Designing a minibinder for holo-[acyl-carrier-protein] synthase

Our target is holo-[acyl-carrier-protein] synthase from Fibrobacterota: MIKGIGTDVVEIQRIEKMISNYGDLFLKKVFTEQEMAFCNRMAFPAPHFAGRWAAKEAFYKALPVSCQQHSFWKSIEIIPGEDGRKPVVRIIDEKLKEVLKGESVSSVHVSISHERSICTAVVIIE

Our starting minibinder is: MEEAKRELENLMKWIEDNVPPSEARDKAFDAIDRIVEKWAPQGDPEKIISELMDLFLYLLRRYGR

Co-folded model of the target and the binder:
């Protein structure tokens, strides 16, 4: 049973400006080392960072309200799926895992897309 | 230190524009004051900017939509 749905839209330029102005100060607060390593291997890292930003926001919005206080930017990471297809949400924070289990959450699904200058993400929690 | 002052002013304006008058807004300004009090005597603008970023990212999630 679906416990929540969240979506977010972000302009890639917004993320580009944060990276340009703050570099690792911004990146290391929002993204895990694995996420940074993956995005920085891309020819154009900003769209990939923006997609993960949108996914993290969509995840937060999809959470049961009781779980939201335990979810921070780096409580999850968005990693490539098998065969490099669909991205996967990996929950890192142990307290977040605990409260999600208490809400009978069994799975988290994410889809990320971008068009020109905009990234969007949808997260379904069931 | 000039960069830290600019970022402090930017965050204060963002809070005024995005966080309604409330206990939460008062606490956000108090947090800024504590950040400055903690690090300004030590002449460490990078620590000030880092903690202002933490506060901004926290508030953005709650009020930036």
């Amino acid at each position: 049973m679906i416990k929540g749905i969240g979506t977010d839209v972000v302009e890639i330029q917004r993320i580009e400006k944060m990276i340009s102005n703050y570099g690792d100060l911004f990146l290391k607060k929002v993204f895990t080392e694995q996420e940074m390593a993956f995005c920085n291997r891309m020819a154009f890292p900003a769209p990939h960072f923006a997609g993960r930003w949108a996914a993290k926001e969509a995840f937060y919005k999809a959470l049961p309200v009781s779980c939201q206080q335990h979810s921070f930017w780096k409580s999850i990471e968005i990693i490539p799926g098998e065969d490099g297809r669909k991205p996967v949400v990996r929950i890192i924070d142990e307290k977040l895992k605990e409260v999600l289990k208490g809400e009978s959450v069994s799975s988290v699904h994410v889809s990320i897309s971008h068009e020109r200058s905009i990234c969007t993400a949808v997260v379904i929690i069931e | 230190m000039e960069e830290a002052k600019r970022e402090l002013e930017n965050l204060m304006k963002w809070i005024e524009d995005n966080v309604p008058p409330s206990e939460a807004r008062d606490k956000a300004f108090d947090a800024i004051d504590r950040i400055v009090e903690k690090w300004a005597p030590q002449g460490d603008p990078e620590k000030i900017i880092s903690e202002l970023m933490d506060l901004f990212l926290y508030l953005l999630r709650r009020y930036g939509r």

Every structure and outcome here comes from prediction, and none from measurement.

We begin with M to D at position 53, in the binder's helix 3. The starting design, our baseline, has no reliable placement on the target, so we cannot say what the methionine touches. The mutant underperforms in silico. It has no dependable pose either, leaving no contacts to explain why.

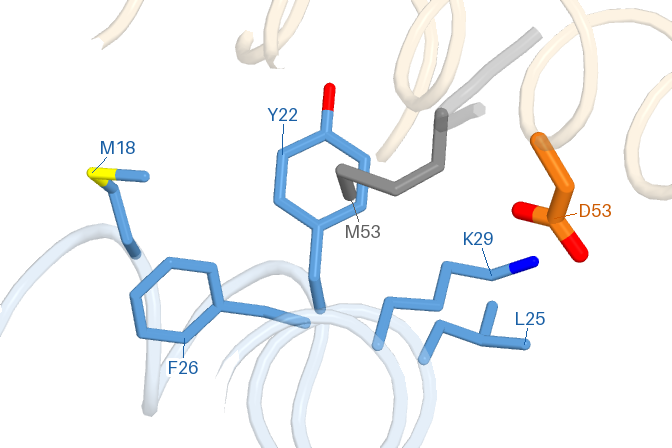
M to D at position 53 with target M18, Y22, L25, F26 and K29, showing the old side chain in gray, the new in orange and target residues in blue. Throughout, dashed lines are the polar contacts of just the one model drawn; the text goes by what most predictions agree on, which may be fewer bonds.

Next we combine E to Y at position 7, in helix 1, with M to K at position 53 and R to Y at position 62, in helix 3. None has a known partner. Together they underperform in silico. The pose remains uncertain, and we cannot single out a cause.

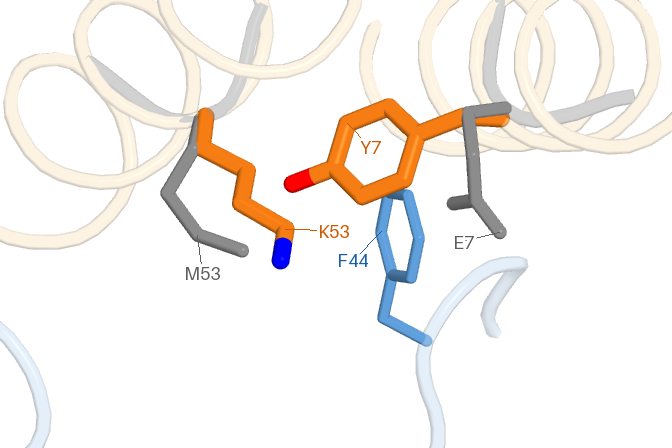
M to K at position 53 and E to Y at position 7 with target F44, the old binder overlaid on the new pose.

Now take L to S at position 57, in helix 3, where the leucine's contacts are unknown. In silico, this underperforms the baseline. Serine gives up hydrophobic surface and favors helices less, but without a settled pose either explanation is a guess.

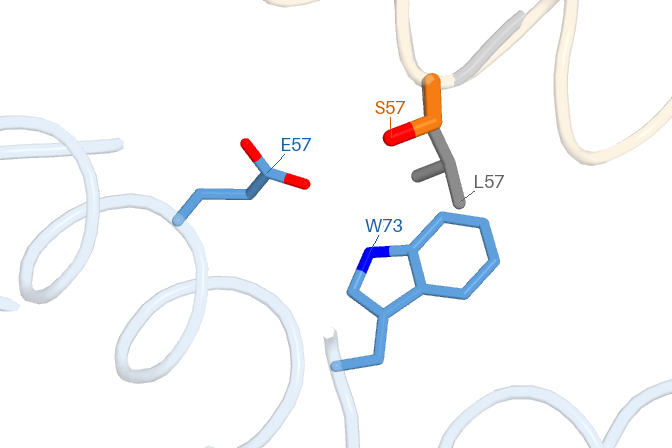
L to S at position 57 with target E57 and W73, the old binder overlaid on the new pose.

The following mutant carries E to Y at position 7, L to K at position 57 and L to V at position 60, again with no established contacts. It underperforms in silico. The binder is still not reliably placed, and the three effects cannot be separated.

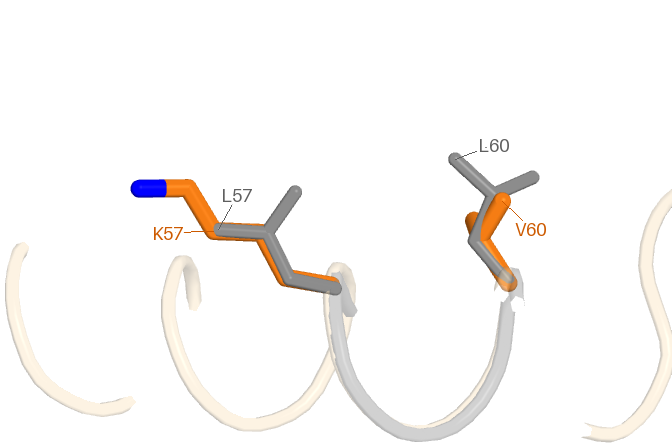
L to K at position 57 and L to V at position 60, the old binder overlaid on the new pose.

Consider M to D at position 53 with R to L at position 62 and, in the tail, R to Q at position 65. None has a defined partner. The combination underperforms in silico. It shifts the binder's charge toward negative, but yields no trustworthy interface to interpret.

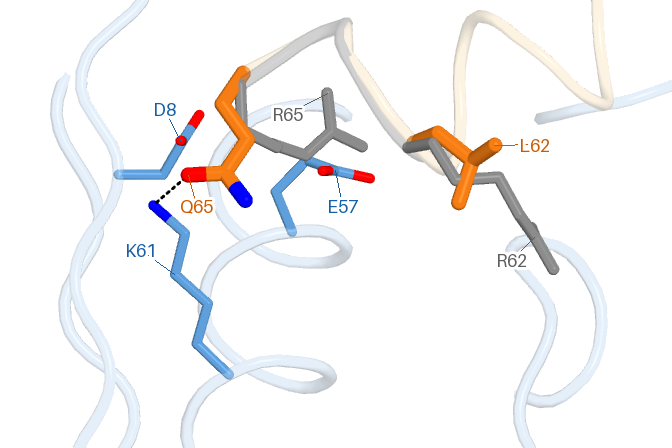
R to Q at position 65 and R to L at position 62 with target D8, E57 and K61, the old binder overlaid on the new pose.

We turn to R to Q at position 61, late in helix 3, another residue with unknown contacts. This mutant outperforms the baseline in silico by a wide margin and takes its place. We now have a credible pose, with the glutamine against target Y60 and W73. A shorter, neutral side chain may fit those rings better, and may avoid repulsion from the nearby target K56.

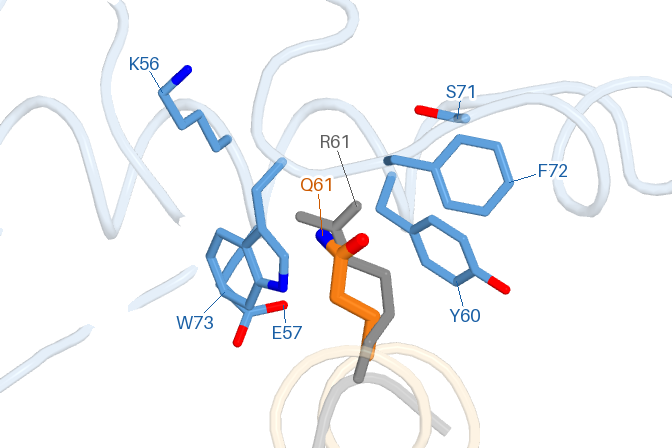
R to Q at position 61 with target K56, E57, Y60, S71, F72 and W73.

Next door, we try R to Y at position 62. The arginine lies against target Y60 and hydrogen-bonds to the backbone of target Q68 and S71. The mutant underperforms in silico. Tyrosine keeps the Y60 contact, and binder L57 picks up target F72, but the hydrogen bonds disappear. Arginine's long reach and multiple donors probably suit that backbone better than a ring does.

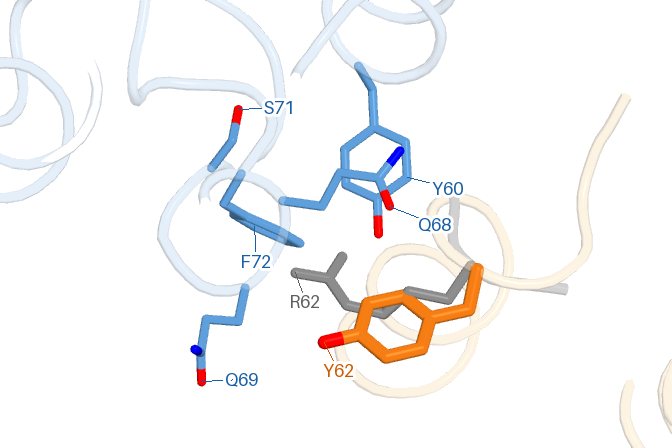
R to Y at position 62 with target Y60, Q68, Q69, S71 and F72.

We come to M to N at position 53. In this baseline the methionine nestles among target Y22, L25, F26 and K29. In silico, the mutant underperforms badly. The pose becomes unreliable, probably because a short, polar amide cannot fill such a greasy patch.

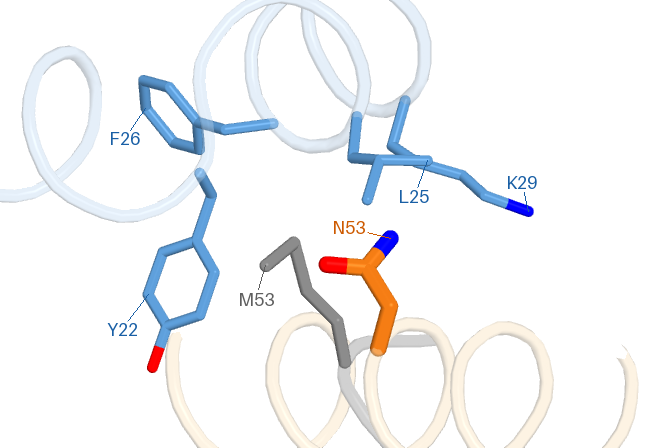
M to N at position 53 with target Y22, L25, F26 and K29.

One residue along is D to L at position 54, where the aspartate rests against target K29 and forms a salt bridge with it. The mutant performs about level in silico, so we keep the baseline. Leucine touches target K29 and F72, while binder E46 gains target L25 and binder L57 gains F72. The salt bridge goes, as does a backbone hydrogen bond from binder S50 to K29. Added packing may offset the lost polar contacts.

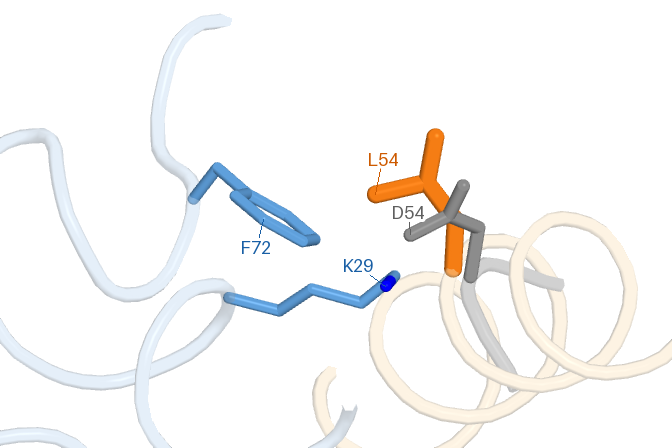
D to L at position 54 with target K29 and F72.

What about I to V at position 49? This helix 3 isoleucine only grazes target L25. We see essentially no change in silico, and the baseline stays. Valine grazes the same residue, so the missing methyl group apparently contributes little here.

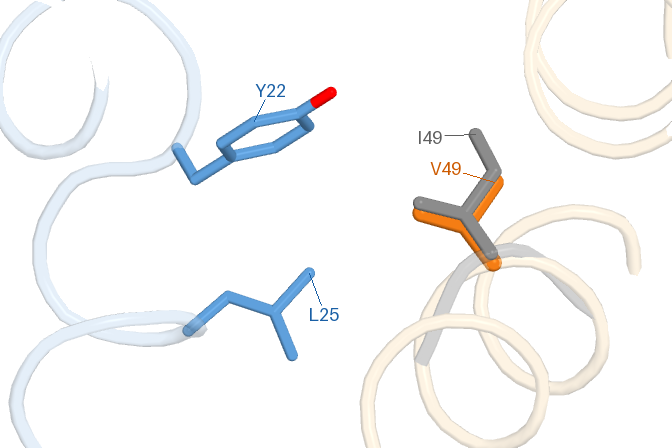
I to V at position 49 with target Y22 and L25.

In the tail we try R to D at position 65, where the arginine just brushes target K61. The mutant roughly matches the baseline in silico and is not kept. Aspartate makes glancing contact with target D8 and K61, probably too loosely for the charge reversal to matter.

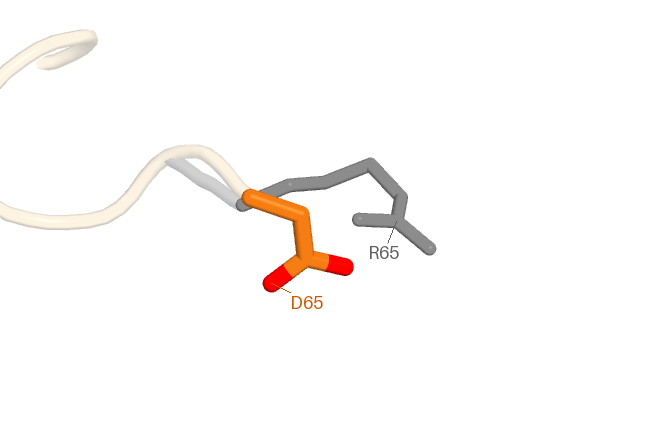
R to D at position 65.

Now comes M to Y at position 53, replacing the methionine that sits among target Y22, L25, F26 and K29. This underperforms heavily in silico. Once more, no dependable pose survives. Tyrosine offers ample surface but is rigid and has a polar tip; together with the asparagine result, this suggests a need for a flexible, nonpolar chain.

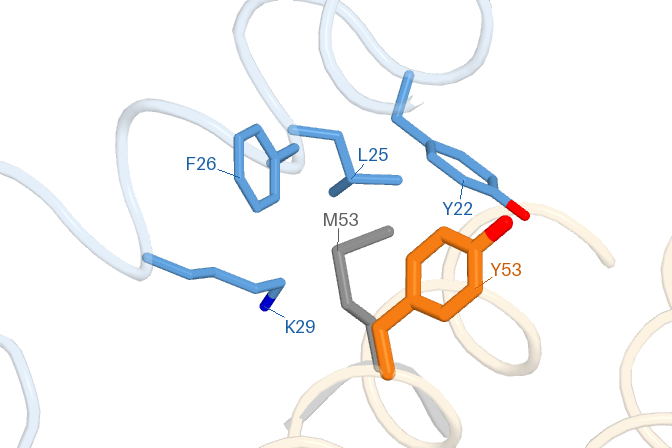
M to Y at position 53 with target Y22, L25, F26 and K29, the mutant overlaid on the earlier pose.

A helical turn earlier, we make S to V at position 50. The serine hydrogen-bonds to target K29 through both side chain and backbone. In silico, valine underperforms by a long way. It leans on target L25 instead, and both bonds vanish. The likely reason is that valine has no hydroxyl to offer the lysine, and its branching may crowd the spot.

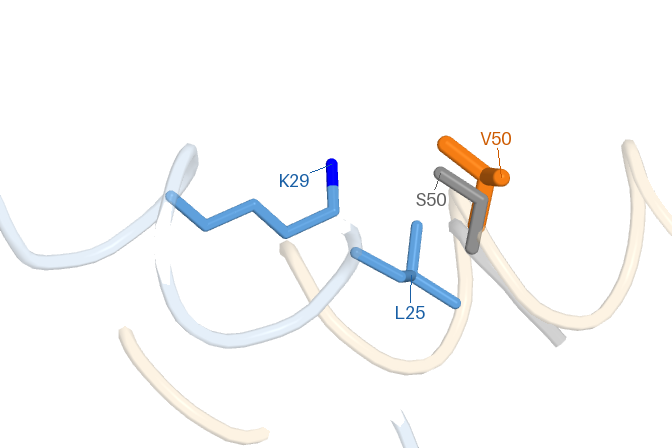
S to V at position 50 with target L25 and K29.

Moving to helix 2, we try R to P at position 25, where the arginine has no persistent target contact. The mutant strongly outperforms in silico and becomes the baseline. Proline itself only skims target R14, but binder D26 now forms a salt bridge with R14, and binder F29 meets target R14 and M18. Binder E7 loses a hydrogen bond to target Y22. The benefit looks indirect: proline may reposition helix 2, and removing a positive charge may ease the approach to R14.

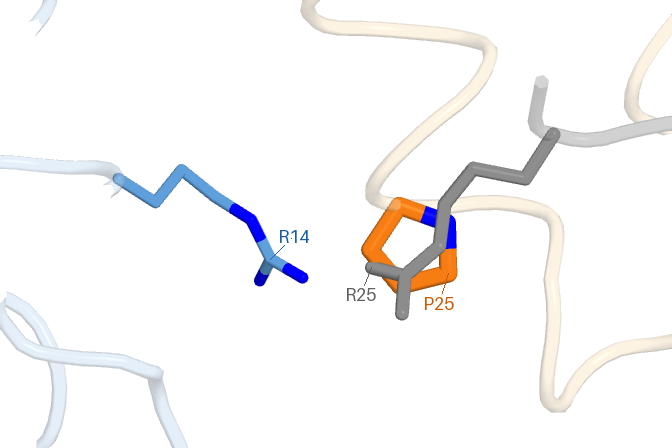
R to P at position 25 with target R14, the old binder overlaid on the new pose.

From here we test D to E at position 54, the aspartate that touches target K29 and pairs with its charge. In silico, the two designs are about even, so aspartate stays. Glutamate keeps the contact without the salt bridge. As with leucine, that bridge appears dispensable.

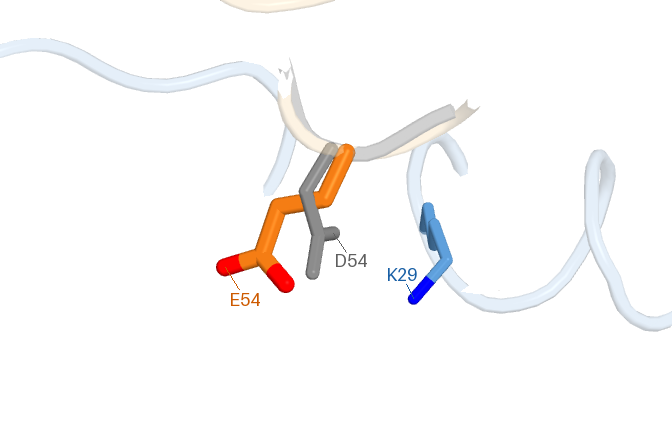
D to E at position 54 with target K29.

Then we make I to L at position 49. In the current baseline, the isoleucine sits against target Y22 and L25. The mutant underperforms sharply in silico. Leucine touches the same pair, binder M53 gains target L25, and binder E46 loses it. Those small shifts do not explain so large a drop, though side-chain branching may matter.

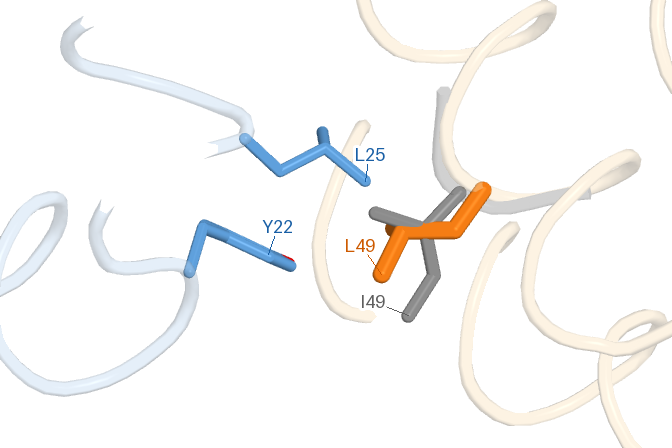
I to L at position 49 with target Y22 and L25.

The same isoleucine, beside target Y22 and L25, is the subject of I to W at position 49. The result in silico is severe underperformance. Tryptophan reaches target Y22, L25, F26 and K29, while binder M53 loses F26, so the ring seems to intrude on the methionine's space. With valine tolerated earlier and leucine not, this position may want a compact, beta-branched residue.

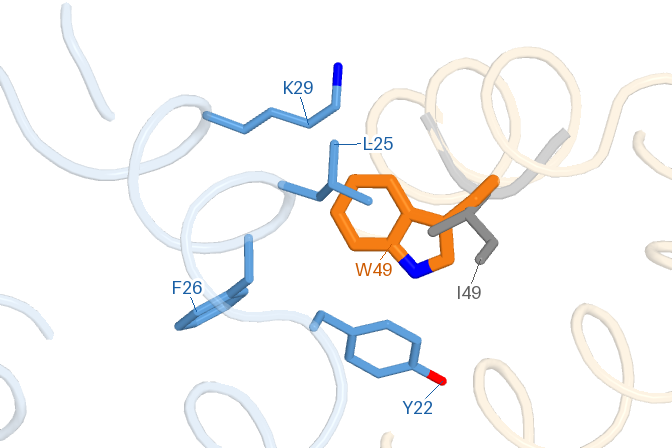
I to W at position 49 with target Y22, L25, F26 and K29.

Farther along helix 3 is L to V at position 60, where the leucine touches target W53. This one ties with the baseline in silico, more or less, and is set aside. Valine contacts target W53 and W73, and binder I32 and F56 both reach target M18. Evidently, extra contacts need not mean a better design.

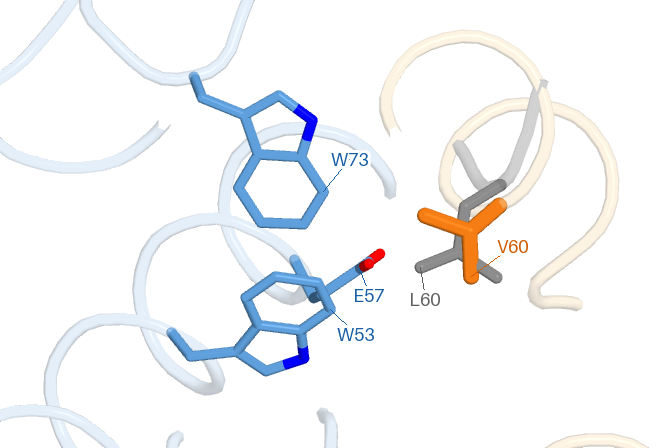
L to V at position 60 with target W53, E57 and W73.

Now we combine E to Y at position 9, L to F at position 60 and Y to F at position 63. The leucine touches target W53, while the other two, in helix 1 and the tail, have no lasting target contacts. The mutant outperforms in silico and becomes the baseline. Binder F60 spans target W53, E57 and W73; binder Y9 and F63 remain without steady partners. Binder F29 also gains target I15, binder I32 gains target M18, and binder D30 forms a salt bridge with target R14. An aromatic ring plausibly suits the two tryptophans, but we cannot credit any one substitution.

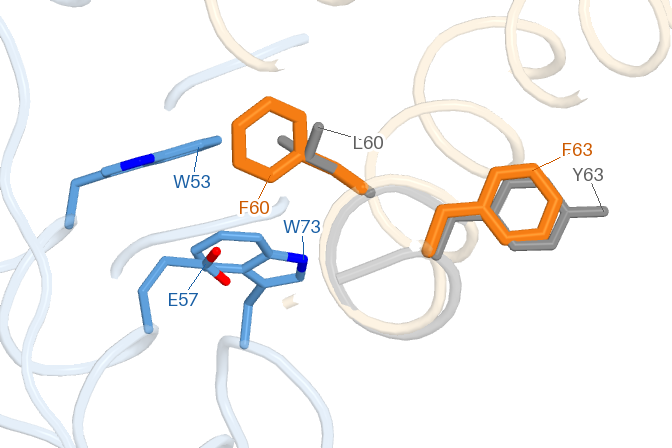
L to F at position 60 and Y to F at position 63 with target W53, E57 and W73.

That mutant is our best design, far outperforming the start in silico, with a confidently predicted interface. It carries Y9, P25, F60, Q61 and F63: MEEAKRELYNLMKWIEDNVPPSEAPDKAFDAIDRIVEKWAPQGDPEKIISELMDLFLYLFQRFGR

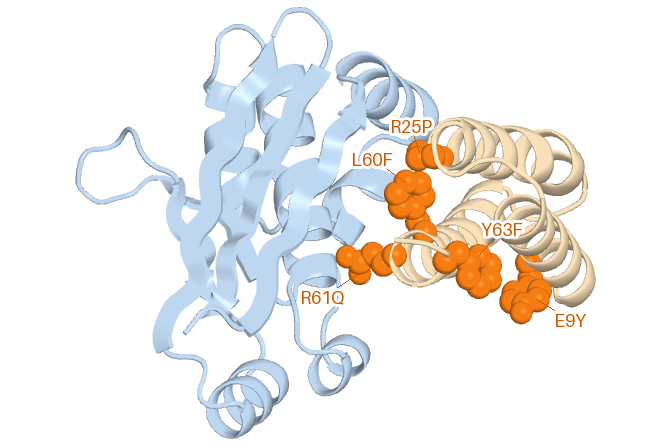
The final complex, with the target in pale blue, the binder in pale orange and side chains that differ from the start as orange spheres.

So what does this target want? The predictions favor a hydrophobic center on the binder's helix 3. Flexible M53 fits against target M18, Y22, F26 and K29, compact I49 meets target Y22 and L25, and small, polar S50 hydrogen-bonds to target K29. Farther along, binder L57 and F60 cover target W53 and W73. Neutral binder Q61 rests on target Y60 and W73 and hydrogen-bonds to target E57, while binder R62 donates hydrogen bonds to the target backbone at Q68 and S71.

On helix 2, the predictions favor proline at position 25. In the resulting model, acidic binder D26 and D30 pair with target R14, and hydrophobic binder F29 and I32 cover target M18, though these four were never varied. Binder positions 54 and 65 tolerate the changes tried. The predictions argue against asparagine or tyrosine at binder position 53, leucine or tryptophan at 49, valine at 50, tyrosine at 62, and a return to arginine at 25 or 61.